User: A tryptophan, the only one in its chain, sits among the strands that form the site on this target, a beta-lactamase-inhibitor-like PepSY-like domain-containing protein. The binder is a nanobody, numbered sequentially rather than by an antibody scheme.

Target: MFTLLSAAVFANSPSAVNEKVLKAFKETFTAAEQVKWNEGDNSYSVRFIQDDIRYIVYYDKDGVITSSMRFYEPAKLPMNILKAISQRYADKTAFGVTEITAGDEVAYFVRMQDAKYYYTIKFNAFAEGFRYEKLKKQQ

Starting nanobody: QVQLVESGGGLVQAGGSLRLSCAASGFTISILSMYWYRQAPGKEREWVAAIDGWDDSTEYADSVKGRFTISRDNAKNTVYLQMNSLKPEDTAVYYCYVEAFGLYWGQGTQVTVSA

Co-folded model of the target and the binder:
């Protein structure tokens, strides 16, 4: 008994026939789950979950990764950034990370909080951190 | 190039309704969490509502629960805020917000609720 999975795949992957991109994805992300494709102008994006990390990856039409995002809890941060947090933000609690890679550059946006505020601290690969956003809590 | 453009604000009497729109370009919203914030005159910006990009679950600030509804139309790449039973306290500039290749805010749309 066939489901409508084939039709859903076409609805969720309008450019699924682009073999270069699909091959590049399958070779790189061998354990991806909950995969959903979208087509943008001259690019493809894919969201998936692998090893408890939420991914969004952007490909050009030739299957080259142009940028990516990873969403995870602070415990998965690089050790140098974890150390910097413990030294410079000990009065705050980190609760979420958005990691963005574009070209050869990476940025880590770490969500933190204290009793009054939510903060976003942007770290580079060398654990140099700068306050990117500060928002007052409602309660 | 990432852009967020809010619209649908205006003047409304207390008890009335408005629907705000946030049209996104330069990225696909269907995989991203989207947020509404607001800022009243002389006050700090505050969170209003969120829709999760992965499971579409919604969350609301206590001050708007039961009156406001966040939704999205992925085909139009647009996020909405349906605001019902509006109160003068809801008067603010409303902003949409996304995490996509950075942290982006729209320019805002004014909502004014008269007594």
């Amino acid at each position: 008994m066939f489901t409508l999975l084939s039709a859903a795949v076409f609805a969720n992957s309008p450019s699924a026939v682009n073999e270069k991109v699909l091959k590049a994805f399958k070779e790189t992300f061998t354990a991806a789950e909950q995969v959903k494709w979208n087509e943008g102008d001259n690019s493809y994006s894919v969201r998936f979950i692998q090893d408890d990390i939420r991914y969004i990856v952007y490909y050009d039409k030739d299957g080259v990764i142009t940028s990516s995002m990873r969403f995870y809890e602070p415990a998965k941060l690089p050790m140098n950034i974890l150390k910097a947090i413990s030294q410079r933000y000990a009065d705050k609690t980190a609760f979420g990370v958005t990691e963005i890679t574009a070209g050869d550059e990476v940025a880590y946006f770490v969500r933190m909080q204290d009793a009054k505020y939510y903060y976003t601290i942007k770290f580079n690969a060398f654990a140099e951190g700068f306050r990117y956003e500060k928002l007052k809590k409602q309660q | 190039q990432v852009q967020l453009v809010e619209s649908g604000g205006g003047l409304v009497q207390a008890g009335g309704s408005l629907r705000l729109s946030c049209a996104a370009s330069g990225f696909t919203i269907s995989i991203l969490s989207m947020y509404w914030y607001r800022q009243a005159p002389g006050k700090e910006r505050e969170w209003v509502a969120a829709i999760d990009g992965w499971d579409d679950s919604t969350e609301y600030a206590d001050s708007v629960k039961g009156r406001f509804t966040i939704s999205r139309d992925n085909a139009k790449n647009t996020v909405y805020l349906q605001m019902n039973s509006l109160k003068p306290e809801d008067t603010a500039v409303y902003y949409c917000y996304v995490e996509a290749f950075g942290l982006y805010w729209g320019q805002g749309t004014q909502v004014t609720v008269s007594a």

Advisor: Every structure and binding outcome discussed here is computed, not measured.

User: The starting nanobody has no reliable pose, so Ala100 in its CDR3 has no assignable contacts. Is predicted binding up, down or flat after A100W?

Advisor: Up, and this mutant becomes the working design. Trp100 lies against the target's Tyr58 and hydrogen-bonds to it. The indole offers a broad face and a donor that alanine lacks, which probably helps anchor the loop.

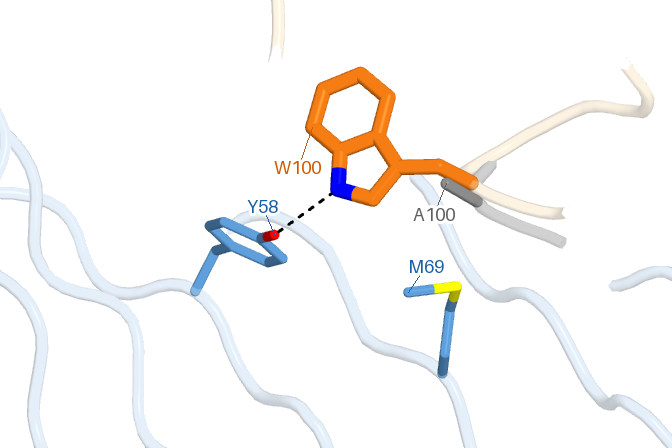
A100W beside target Tyr58 and Met69, with the old side chain gray, the new one orange and target residues blue. Throughout, dashed lines are the polar contacts of just the one model drawn; some don't hold up in repeat predictions, and the text doesn't count them.

User: Asp52 in CDR2 forms a salt bridge with the target's Arg54. How would you rate D52T?

Advisor: Most likely very harmful to predicted binding. The nanobody no longer settles into a clear pose, plausibly because neutral threonine cannot replace the charge pairing.

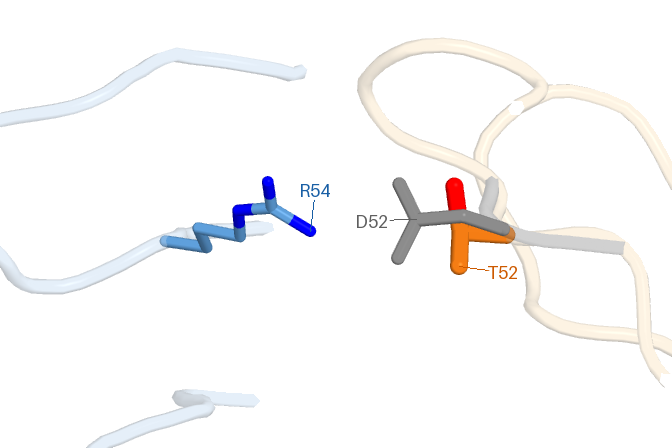
D52T laid onto the earlier design's pose, with target Arg54.

User: Trp54, also in CDR2, rests against the target's Arg47, Ile49 and Arg54. Does W54A leave binding unchanged?

Advisor: No, predicted binding drops sharply, and no dependable pose remains. A methyl group presumably cannot cover the isoleucine and the long arginine side chains as the indole does.

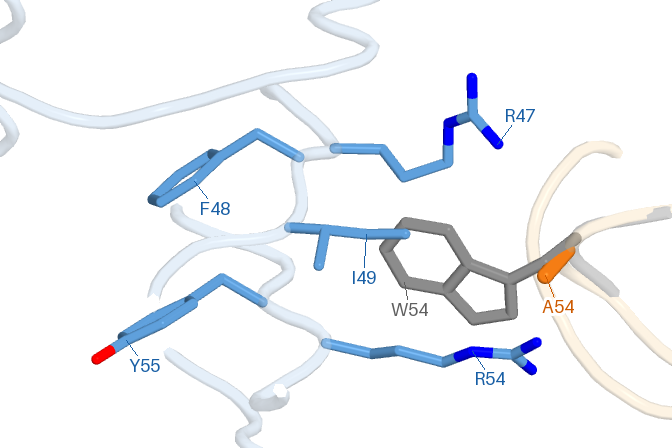
W54A laid onto the earlier design's pose, with target Arg47, Phe48, Ile49, Arg54 and Tyr55.

User: Thr28 in CDR1 only grazes the target's Asn38. What is the expected outcome of T28W?

Advisor: Probably diminished binding, with an uncertain placement. Tryptophan may be too bulky here, though so faint an original contact explains little.

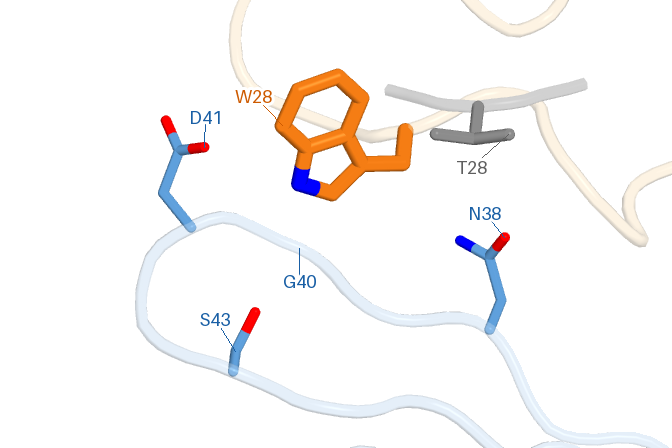
T28W near target Asn38, Gly40, Asp41 and Ser43.

User: Back at the binder's Asp52, paired with target Arg54, would D52N make a stronger or weaker binder?

Advisor: Much weaker, by prediction, with no trustworthy pose. Asparagine keeps roughly the shape of aspartate, which suggests that the charge is what matters in this working design.

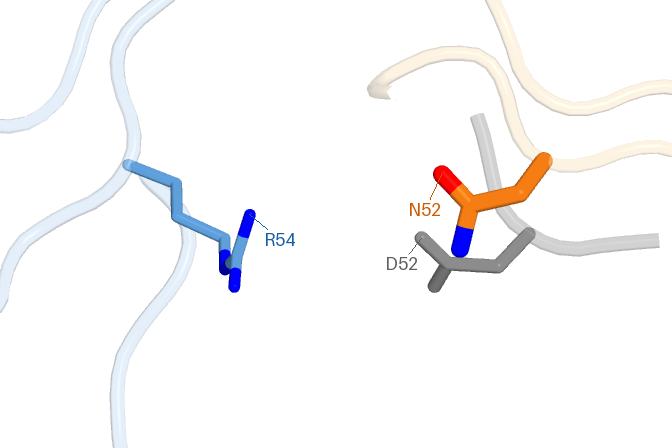
D52N beside target Arg54.

User: D52G removes that same Arg54-pairing side chain from the binder altogether. Up, down or flat?

Advisor: Down in the predictions, though less steeply than with threonine or asparagine, and the pose is again unresolved. All three mutations remove the charge; the contacts do not explain why glycine costs less.

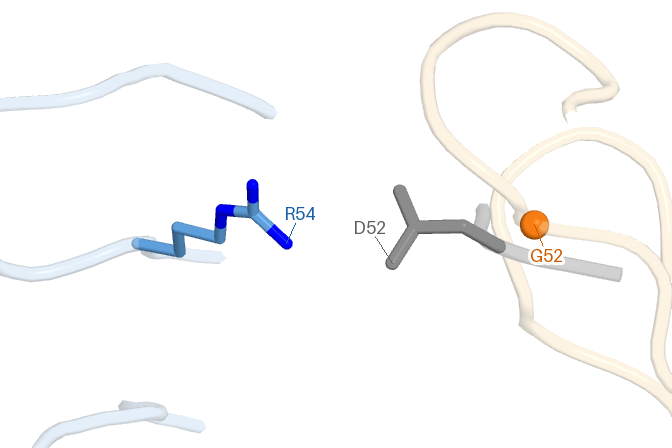
D52G beside target Arg54.

User: Phe101 in CDR3 nestles among the target's Tyr58, Ser67, Ser68, Met69 and Ile100. How does F101Y rate?

Advisor: Harmful, most likely, and the modelled complex loses its definite arrangement. The added hydroxyl may crowd this spot or be buried without a partner.

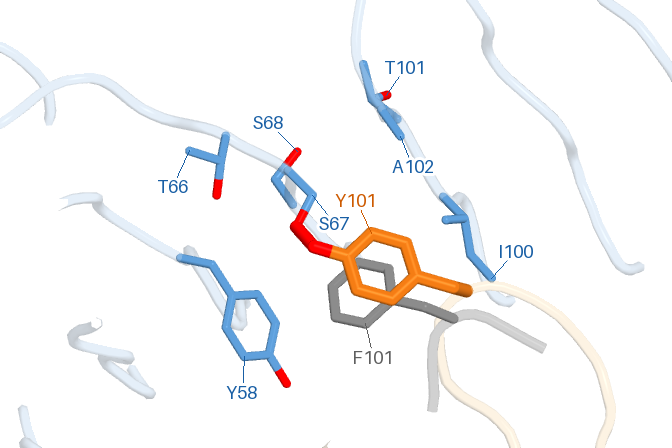
F101Y among target Tyr58, Thr66, Ser67, Ser68, Ile100, Thr101 and Ala102.

User: Leu103 in CDR3 touches the target's Phe109 and Tyr132. Is binding the same after L103A?

Advisor: No, computed binding goes down, and no convincing pose emerges. Alanine is probably too short to reach those aromatic rings.

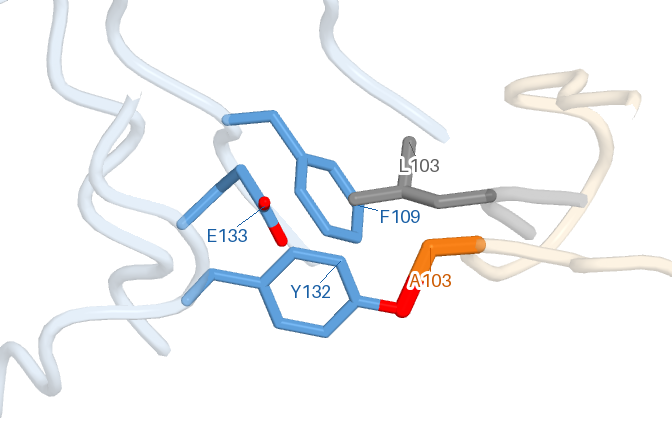
L103A near target Phe109, Tyr132 and Glu133.

User: What should we expect from L103F, which replaces the same leucine against those rings?

Advisor: Probably unchanged binding in the predictions, so Leu103 stays. Phenylalanine keeps both contacts, adds the target's Thr120 and Glu133, and makes a backbone hydrogen bond to its Tyr132. The position seems to need hydrophobic bulk, but leucine apparently supplies enough.

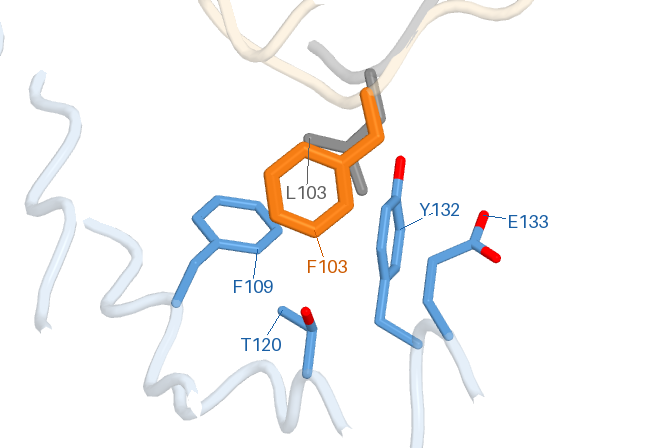
L103F near target Phe109, Thr120, Tyr132 and Glu133.

User: Ile31 in CDR1 contacts the target's Arg47 and Ile56. Would you call the I31F mutant stronger or weaker?

Advisor: Much stronger, as modelled, and I31F joins A100W in the working design. Phe31 keeps those partners and also reaches the target's Lys36, Trp37, Asn38, Ser45 and Val46. Its flat ring likely suits a surface spanning neighbouring strands.

Elsewhere, binder Ser30 meets target Asn38, while binder Glu44 and Trp54 gain hydrogen bonds to target Tyr117 and Gln34, respectively. The hydrogen bond from binder Ser63 to target Gln138 disappears, as does the binder's Asp52 salt bridge, so that pairing seems dispensable in this arrangement.

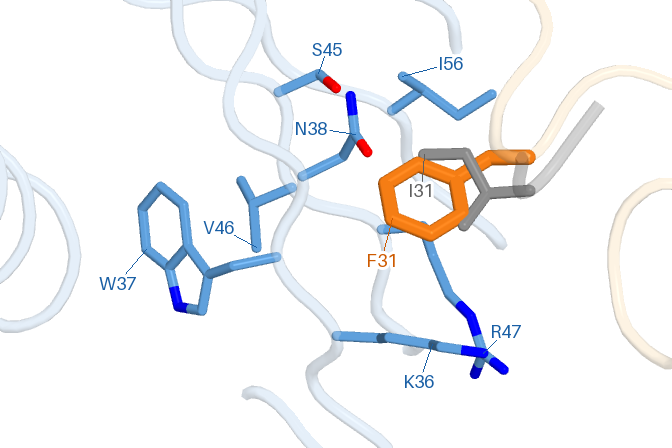
I31F with target Lys36, Trp37, Asn38, Ser45, Val46, Arg47 and Ile56.

User: F31T trades the ring lying across those strands for a small polar side chain. Does binding go up, go down or stay flat?

Advisor: It is predicted to go far down. Thr31 touches only the target's Arg47. The binder's Asp52 regains its salt bridge, its Trp54 exchanges target Gln34 and Phe48 for Ile56 and Phe71, and its Ser30 leaves target Asn38. The restored bridge apparently cannot make up for the lost coverage.

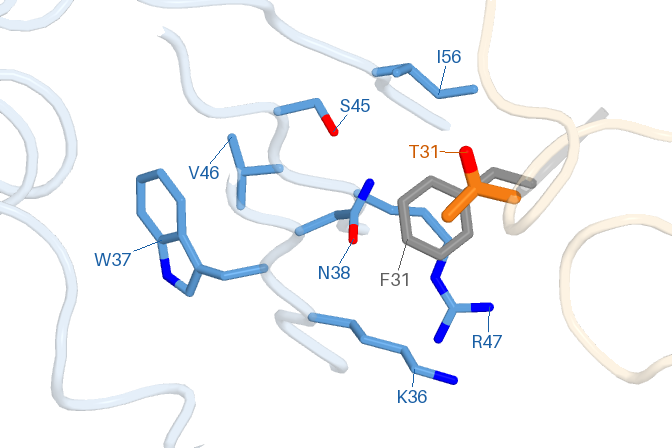
F31T with target Lys36, Trp37, Asn38, Ser45, Val46, Arg47 and Ile56.

User: Tyr97 in CDR3 makes no consistent contact with the target. How would you rate Y97R?

Advisor: Most likely beneficial to computed binding, and the mutation is carried forward. Arg97 forms a salt bridge with the target's Glu133, and binder Glu99 now leans on target Thr98. A long, positive side chain probably exploits a charge that tyrosine leaves unused.

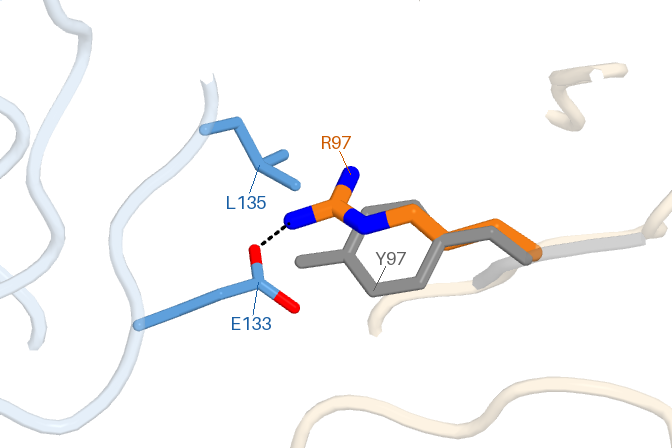
Y97R near target Glu133 and Leu135.

User: Ser30 in CDR1 now both touches and hydrogen-bonds to the target's Asn38. Does S30A leave binding unchanged?

Advisor: Yes, essentially unchanged in the predictions, and the working design keeps serine. Alanine holds the contact without the hydrogen bond, suggesting that the bond contributes little.

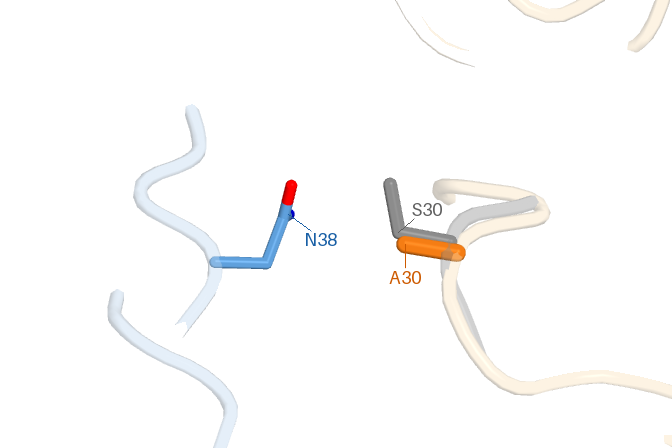
S30A beside target Asn38.

User: Glu99 in CDR3 sits against the target's Thr98, hydrogen-bonds to it and forms a salt bridge with target Arg111. What is the expected outcome of E99F?

Advisor: Improved binding is expected, and this mutant becomes the working design. Phe99 gives up the polar links and lies against the target's Met69, Thr98, Ile100 and Phe109, while binder Leu103 loses a contact with target Thr120. Covering this largely hydrophobic patch seems worth more than the charge pair.

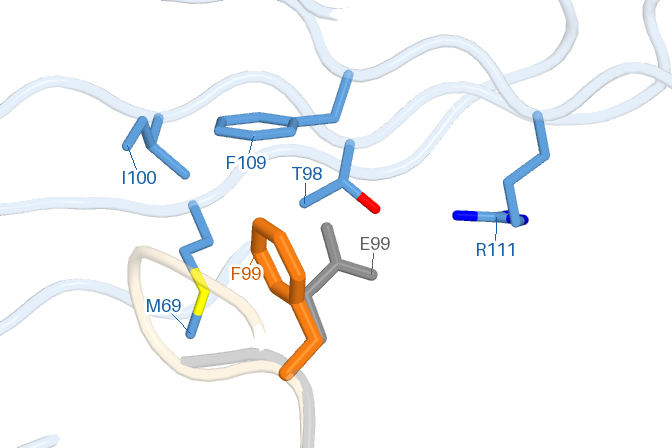
E99F among target Met69, Thr98, Ile100, Phe109 and Arg111.

User: The binder's Phe31 still covers target Lys36 through Asn38, Ser45 through Arg47, and Ile56. Would F31W give a stronger or weaker binder?

Advisor: Weaker, by prediction. Tryptophan reaches the same residues, but binder Ser30 loses target Asn38 and binder Phe99 loses target Met69. The larger ring may nudge the nanobody out of its closest fit.

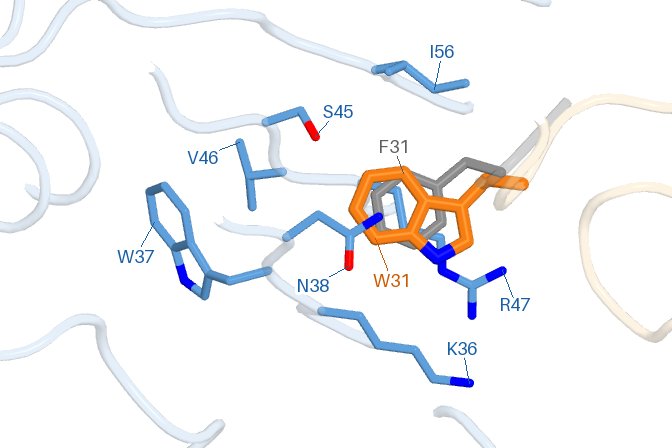
F31W with target Lys36, Trp37, Asn38, Ser45, Val46, Arg47 and Ile56.

User: Which design comes out best overall?

Advisor: I31F+Y97R+E99F+A100W, which has a confidently modelled interface and is predicted to bind far better than the start.

Its sequence: QVQLVESGGGLVQAGGSLRLSCAASGFTISFLSMYWYRQAPGKEREWVAAIDGWDDSTEYADSVKGRFTISRDNAKNTVYLQMNSLKPEDTAVYYCRVFWFGLYWGQGTQVTVSA

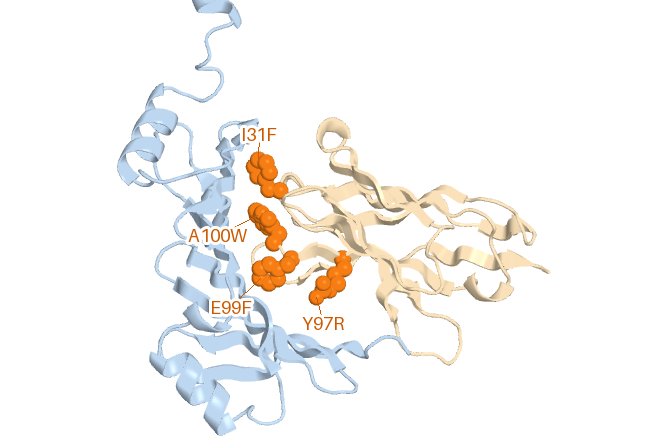
The whole final complex, target pale blue and binder pale orange, with the side chains of I31F+Y97R+E99F+A100W as orange spheres.

User: What does this target want from a binder?

Advisor: The predictions favor aromatic side chains spread across its strands. In CDR1, Phe31 covers the area around target Trp37 and fares better than isoleucine, threonine or tryptophan. In CDR2, Trp54 lies over target Arg47, Ile49 and Arg54. In CDR3, Phe99, Trp100 and Phe101 together cover target Tyr58, Met69, Ile100 and Phe109.

They also favor a positive Arg97 facing target Glu133, and leucine or phenylalanine at binder position 103 beside target Tyr132. The binder's Asp52 is worth keeping, although its replacements all precede I31F and its salt bridge is absent from the final interface.

On the binder, the predictions argue against alanine at 54 or 103, tryptophan at 28 or 31, threonine at 31, and an added hydroxyl at 101. They favor a side chain sized to its patch, since extra contacts alone do not ensure better computed binding.